Fitting a nanobody to a Listeria YopX domain protein

A protein surface that mixes aromatic rings with charged and polar groups poses a double problem. A binder has to shield the oily parts from water while offering a partner to each polar group it buries. Here a nanobody faces such a surface on the YopX protein domain-containing protein from Listeria. All structures and binding effects described here are computed, not measured.

Target sequence: MIRINDLWNREELLIKNGIHFSDGSGVEVEISYYPVPDIKKGHYFSFLDVYKEDQENMTKIDVFKEIKLSNGFYCCVGEGSYGSEGFVAYLDERKNLLWVLYSETSNPFVNIMEECEGIVVAESSANFKIRLDVNKPTSLILK

Starting nanobody: QVQLVESGGGLVQPGRSLRLSCAASGYTFSFLETAWYRQAPGKQRELVASIGFNGSTDYADSVKGRFTISRDNGKNTVYLQMNSLKPEDTAVYYCNVGDDLYWGQGTQVTVSS

A model of the two together, with the target as the first chain:
Amino acid sequence: MIRINDLWNREELLIKNGIHFSDGSGVEVEISYYPVPDIKKGHYFSFLDVYKEDQENMTKIDVFKEIKLSNGFYCCVGEGSYGSEGFVAYLDERKNLLWVLYSETSNPFVNIMEECEGIVVAESSANFKIRLDVNKPTSLILK
Amino acid sequence: QVQLVESGGGLVQPGRSLRLSCAASGYTFSFLETAWYRQAPGKQRELVASIGFNGSTDYADSVKGRFTISRDNGKNTVYLQMNSLKPEDTAVYYCNVGDDLYWGQGTQVTVSS
């Protein structure tokens, strides 16, 4: 049974707006920055259900920046194959994926920093930032 | 469909303990953030405790050292152990999953002699 970590290891993600967790669960997240920045959370989704619906709806990703956090884990940011996509990923100390925020509309995330222990700020090339607690990514907010 | 059911509230004397439970169905707790909020009459709802996907916890200053949030993945249940209860802990306690994504109905905790 294919898992999100199998895709991540192939440098791929499903094209589904949201936070994808390594256990196959997810939460829909829509990011918009026009006319004003906004984040809307949607429903729970299952990786397998999304994958079965369209197994070809995937994007190849490129990492633009990776940082090591104070807890020894990692965050990285980047883009997909299509120019408006972006992602923010959280990885354990062995760089196994724990979760990834993916958006079709954020534009690439090009920078990330740790603001304080476990709190990261990722910057989109569309000139907005998101702030999130790596242990509670569903509480993400725009800055 | 995701459902959250709180239980374990009641009337207790100051200094006593209660254990609240939040049982989920239609969803597995293991990765979404789960939190306990409370709302006293005439006050805004406030965060009490939260537990993240990796077991990381956070607490309001007013409850640190007295309350403990925990999770039992086998029972798909999150707990709030409330020790050394004070009258100011009197409130309806709510379970929340995914930062406002799903809410339980609430369970009343009353601390009074």

Residues are numbered sequentially along each chain, not by an antibody scheme, and belong to the nanobody unless marked as the target's. Each mutant is made from, and compared with, the best design so far, called the reference. The first reference is the starting nanobody, which has no reliable predicted placement on the target.

What happens when F31Y and L32R enter the first binding loop, CDR1, where neither old residue has dependable contacts? The calculation disfavors the pair. The placement remains uncertain, so no contact explains the result.

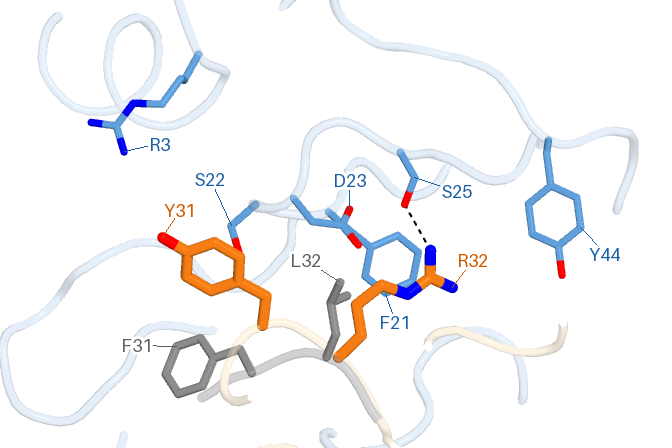
F31Y and L32R near target R3, F21, S22, D23, S25 and Y44, with the old binder laid onto the new pose; old side chains are gray, new ones orange and target residues blue. These views use one predicted model apiece and draw its polar contacts as dashes; a bond that most other predictions lack is treated as absent in the text.

What does F53L do in CDR2, where the phenylalanine has no established partner? The calculation is essentially indifferent, and the reference stays. The nanobody still finds no settled position.

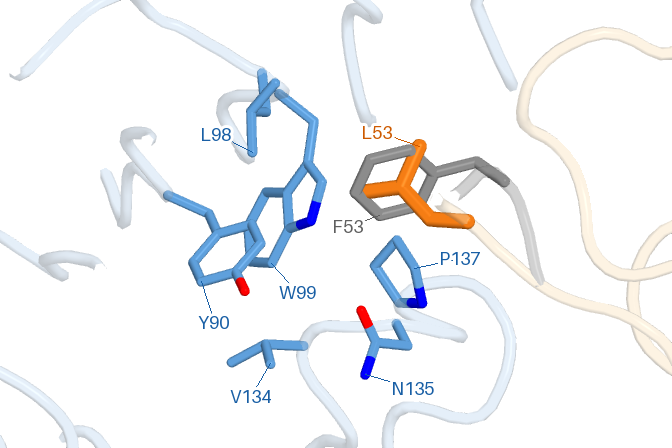
F53L beside target Y90, L98, W99 and N135.

How does F31Y fare alone, adding a hydroxyl to a ring whose contacts are unknown? The prediction hardly moves, and the mutation is not kept. The pose is still unresolved, but the earlier setback probably involves L32R.

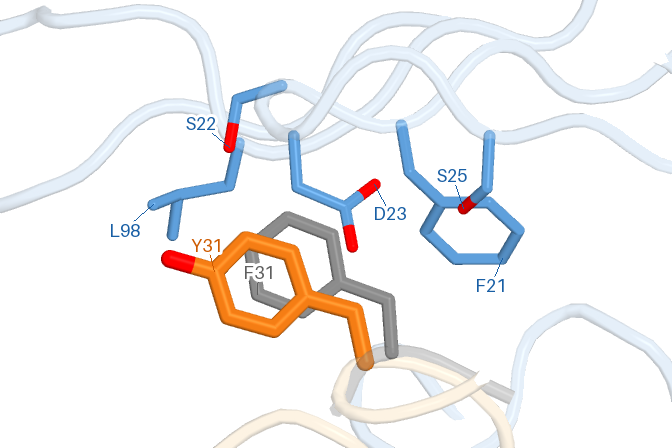
F31Y beside target F21, S22, D23, S25 and L98.

What if F53N replaces the unplaced CDR2 ring with a small amide? This mutant is disfavored by the calculation. Since leucine is tolerated, the position may prefer a hydrophobic residue, though no trustworthy structure supports that inference.

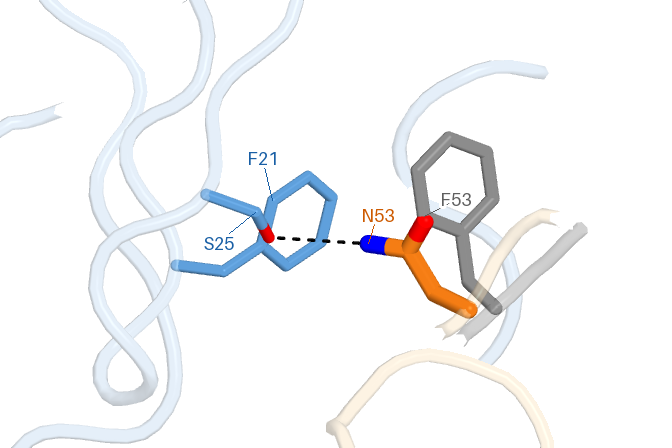
F53N near target F21 and S25, with the old binder laid onto the new pose.

What comes of L32I, which exchanges a CDR1 leucine with no defined contacts for its isomer? The modelled interface improves greatly, and this mutant becomes the reference. The nanobody now takes a definite position, with I32 against target F21, S25, V27 and Y44. Isoleucine is about as hydrophobic as leucine but branches closer to the backbone, so it may fit this largely nonpolar patch better or steady the loop.

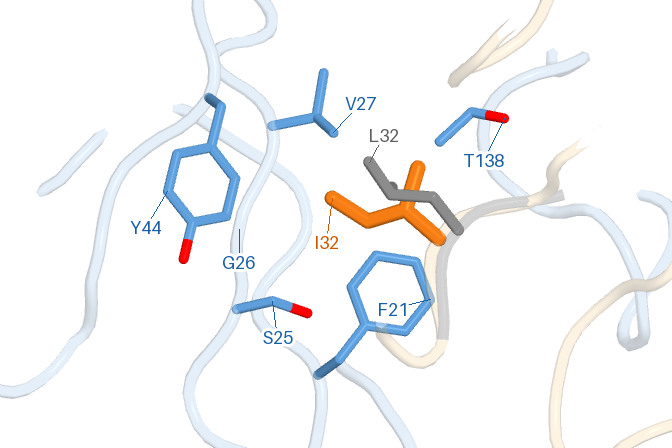
L32I among target F21, S25, V27 and Y44.

S50 in CDR2 hydrogen-bonds to target K136, and L101 in CDR3 rests on target V27. What follows when S50Y and L101F make both aromatic? The calculation strongly disfavors the pair, and the defined pose disappears. Either ring might crowd the interface, but their effects cannot be separated.

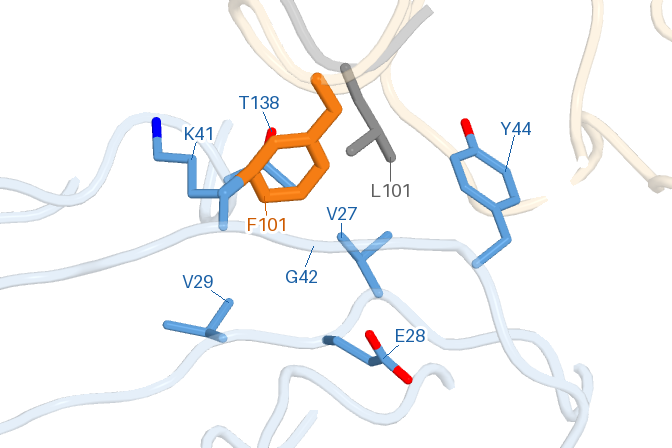
L101F near target V27, K41, G42 and Y44.

Y27 in CDR1 lies against target Y44. How does the smaller, more polar ring of Y27H compare? The modelled interface deteriorates. H27 still meets target Y44 and S30 gains a hydrogen bond to target D23, but the F31 backbone loses its bond to that aspartate and I32 leaves target S25. The broader tyrosine may support the whole loop better.

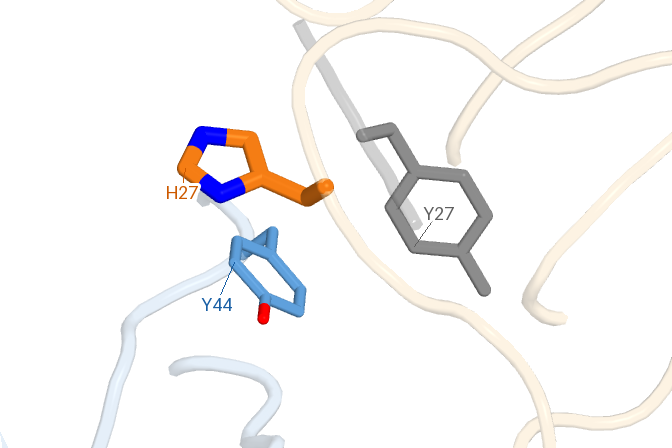
Y27H beside target Y44.

I32 touches target F21, S25, V27 and Y44. What does the much larger side chain of I32W do there? It is disfavored by the calculation. W32 contacts target F21, G26, V27 and Y44 and hydrogen-bonds to target S25, while N54 gains packing and a hydrogen bond with target N135. However, the F31 backbone loses its bond to target D23, suggesting that the bulky ring displaces CDR1.

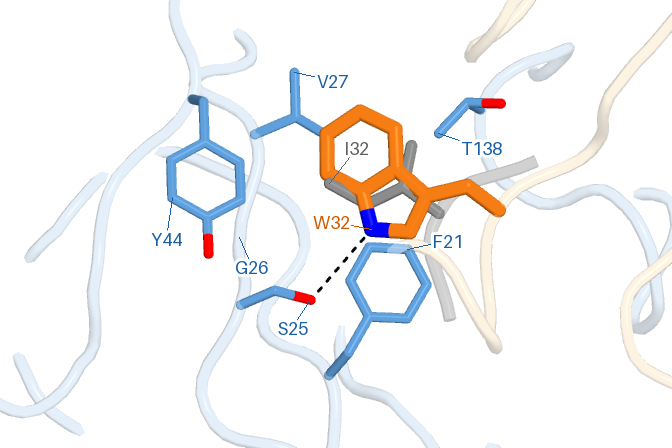
I32W among target F21, S25, G26, V27 and Y44.

With I32 on that same patch and D58 in CDR2 forming a salt bridge with target K136, what do I32L and D58K do together? The modelled interface deteriorates sharply, leaving no reliable pose. Facing lysine with lysine is plausibly repulsive, but restoring the starting leucine could account for the loss by itself.

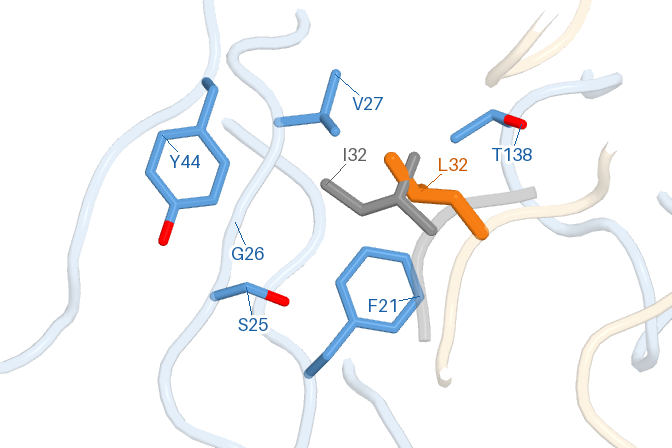
I32L among target F21, S25, V27 and Y44.

What if D58S simply removes the charge that pairs with target K136? The modelled interface holds about level, and the reference keeps D58. Serine hydrogen-bonds to the same lysine, so a neutral polar partner appears sufficient here.

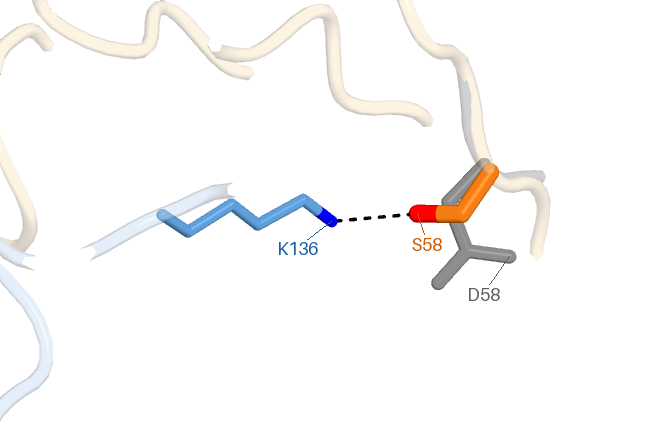
D58S beside target K136.

F53 now lies against target Y90, L98 and N135, and shares a backbone-to-backbone hydrogen bond with that asparagine. How does F53L fare in this setting? The calculation favors it, and it joins L32I in the reference. Leucine preserves these contacts and also reaches target W99, perhaps because a branched chain settles in more easily than a flat ring. The same mutation is neutral in the starting nanobody, so its benefit seems to depend on I32.

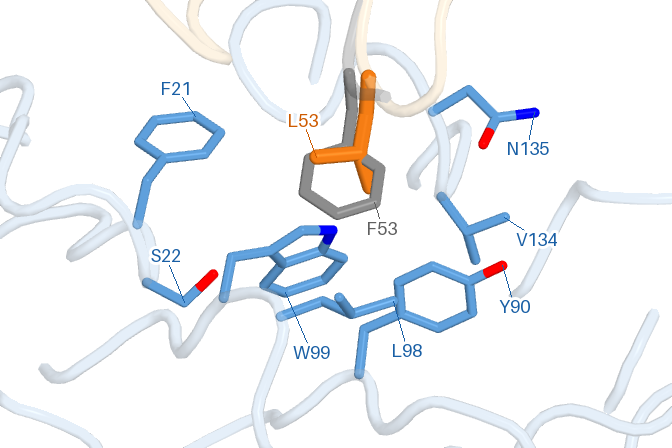
F53L among target Y90, L98, W99 and N135.

With L53 in place and Y27 still against target Y44, what does Y27H do? Again the modelled interface deteriorates. H27 both touches and hydrogen-bonds to target Y44, which F29 also reaches. Meanwhile S30 switches its hydrogen bond from target S25 to target D23, and I32 loses target S25 and V27. Both histidine mutants thus disturb I32, a possible shared cause.

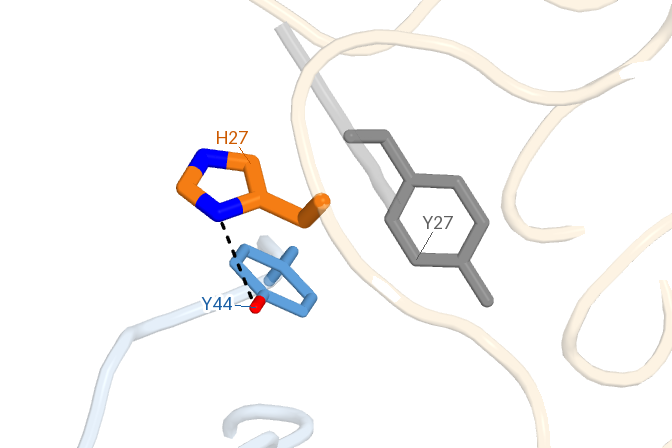
Y27H next to target Y44.

Y102 in CDR3 leans on target Y44 and hydrogen-bonds to its backbone. What is the effect of Y102H? The mutation is disfavored by the calculation. Histidine only grazes target Y44 and the bond is gone, although L101 now contacts that ring and S30 again trades target S25 for target D23. Tyrosine probably supplies a reach that histidine lacks.

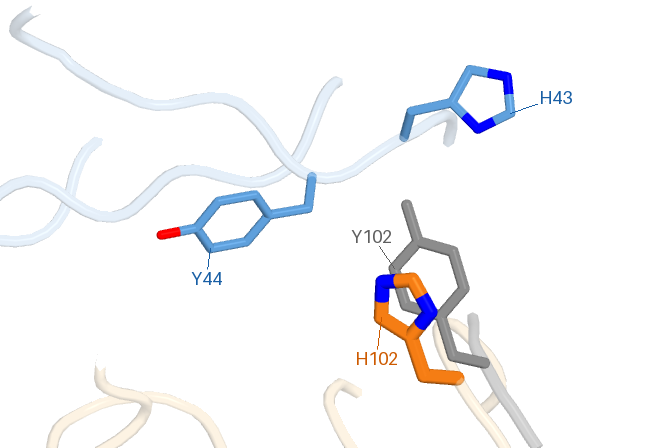
Y102H beside target H43 and Y44.

G52 in CDR2 just brushes target N135. What happens when G52A adds a methyl group? The modelled interface deteriorates severely. A52 presses on target N135 and K136, N54 meets target N135, I32 reaches target T138, and S30 makes the same switch. Yet I32 loses target F21, and the F31 backbone loses its bond to target D23. Glycine may permit a close approach or backbone shape on which the seating of CDR1 depends.

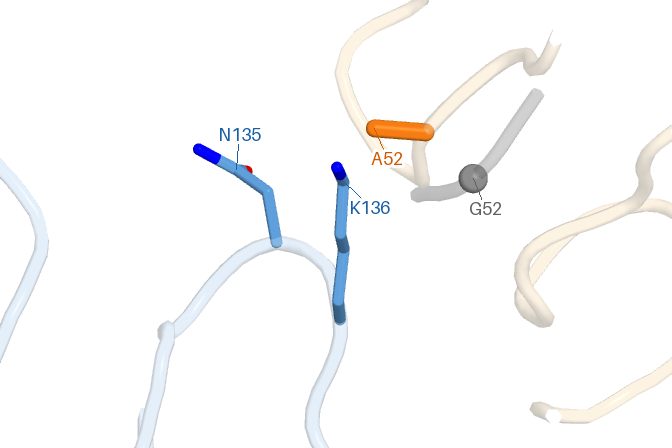
G52A beside target N135 and K136.

How do S50N and L101M affect the hydrogen bond from S50 to target K136 and the contact of L101 with target V27? The calculation disfavors this mutant. Both interactions survive, with added packing of N50 on target K136 and M101 on target H43. However, S30 moves to target D23, and both it and I32 lose target S25. Extra bulk may shift the nanobody, though neither mutation can be singled out.

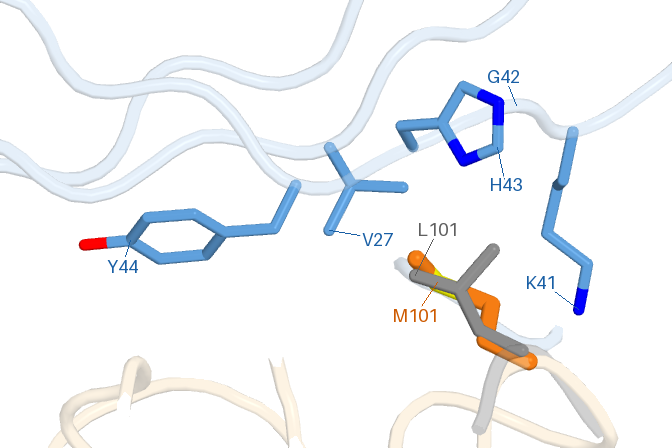
L101M near target V27, K41, G42, H43 and Y44.

In CDR1, T28 has no lasting contact, while F31 touches target F21 and D23 and bonds to the latter through its backbone. What do T28S and F31M bring? The modelled interface improves, and both enter the reference. S28 makes a backbone hydrogen bond to target Y44, and M31 lies across target F21, S22 and D23 without the old backbone bond. F29 reaches target Y44, S30 switches from target S25 to target D23, and N54 bonds to target N135, while I32 loses target S25 and V27. Less rigid side chains may let the loop resettle, but the credit belongs to the pair. Several of these shifts also occur in disfavored mutants, so they cannot alone explain either outcome.

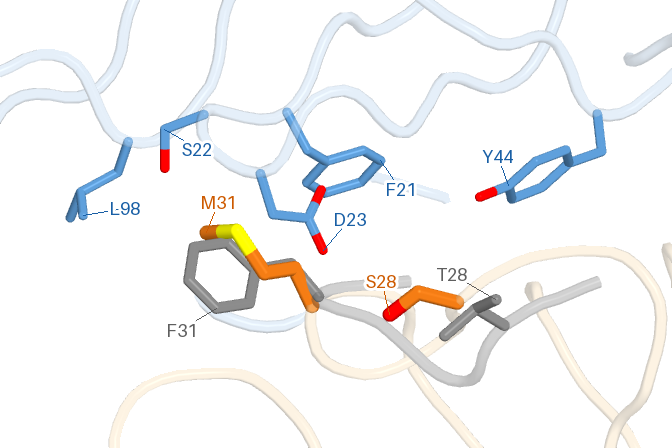
T28S and F31M near target F21, S22, D23, Y44 and L98.

M31 now covers target F21, S22 and D23, and N54 in CDR2 hydrogen-bonds to target N135. What results from M31F with N54D? The pair is heavily disfavored by the calculation, and the nanobody can no longer be placed reliably. Since earlier references accommodate F31, suspicion falls on the new charge at position 54, though this mutant does not isolate it.

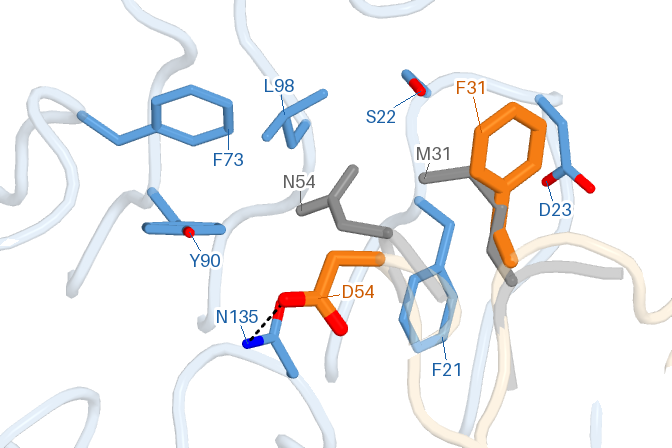
M31F and N54D near target F21, S22, D23, F73, Y90, L98 and N135.

And if N54S shortens the partner of target N135 while leaving it neutral? The modelled interface deteriorates. S54 finds no steady partner, even as L53 regains contact with target Y90 and L98. Serine is probably too short to replace the amide's hydrogen bond.

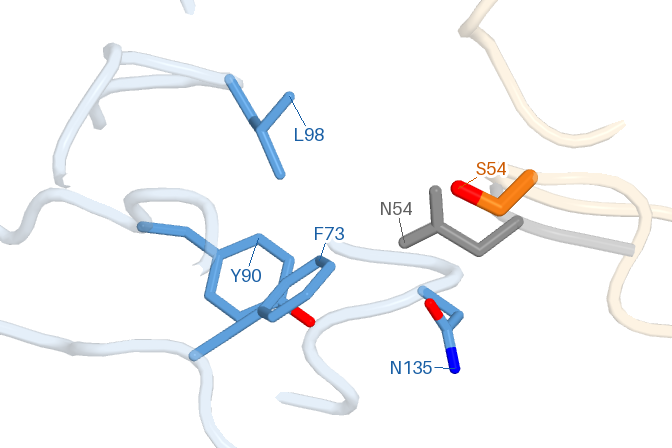
N54S near target F73, Y90, L98 and N135.

The best design overall carries T28S, F31M, L32I and F53L. The calculation strongly favors it over the starting nanobody and predicts its interface with confidence.

Final nanobody: QVQLVESGGGLVQPGRSLRLSCAASGYSFSMIETAWYRQAPGKQRELVASIGLNGSTDYADSVKGRFTISRDNGKNTVYLQMNSLKPEDTAVYYCNVGDDLYWGQGTQVTVSS

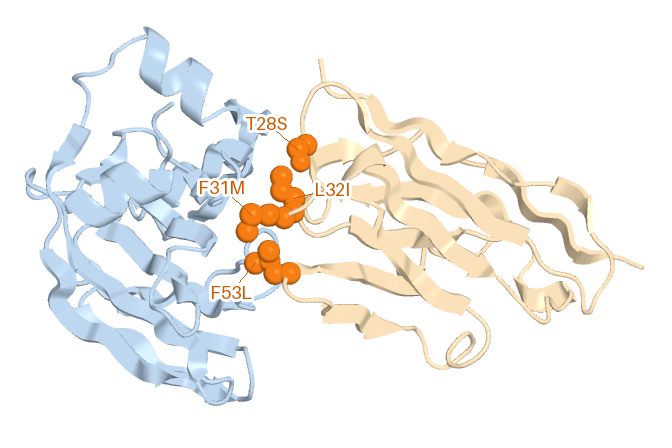
The whole final complex, with the target pale blue, the nanobody pale orange and the side chains that differ from the start as orange spheres.

The predictions favor a binder that covers target F21 and Y44 with well-fitted hydrophobic side chains. Isoleucine at position 32 is the clearest preference, ahead of both leucine and tryptophan. Tyrosines at 27 and 102 flank target Y44, and histidine is a poorer choice at either. Serine at 28 and methionine at 31 are favored as a pair.

Around target N135 and K136, the predictions favor glycine at 52, leucine at 53 and asparagine at 54, with either aspartate or serine at 58. S50 also bonds to target K136. The model further pairs E33 with target S139 and D99 with target K41, though no mutant tests them.

The changes to avoid, by these predictions, are a methyl at 52, joint enlargement of 50 and 101 and, less certainly, new charges at 32 or 54. Several disfavored mutants gain contacts, so the fit of the loops as a whole appears to matter more than how much any one side chain touches.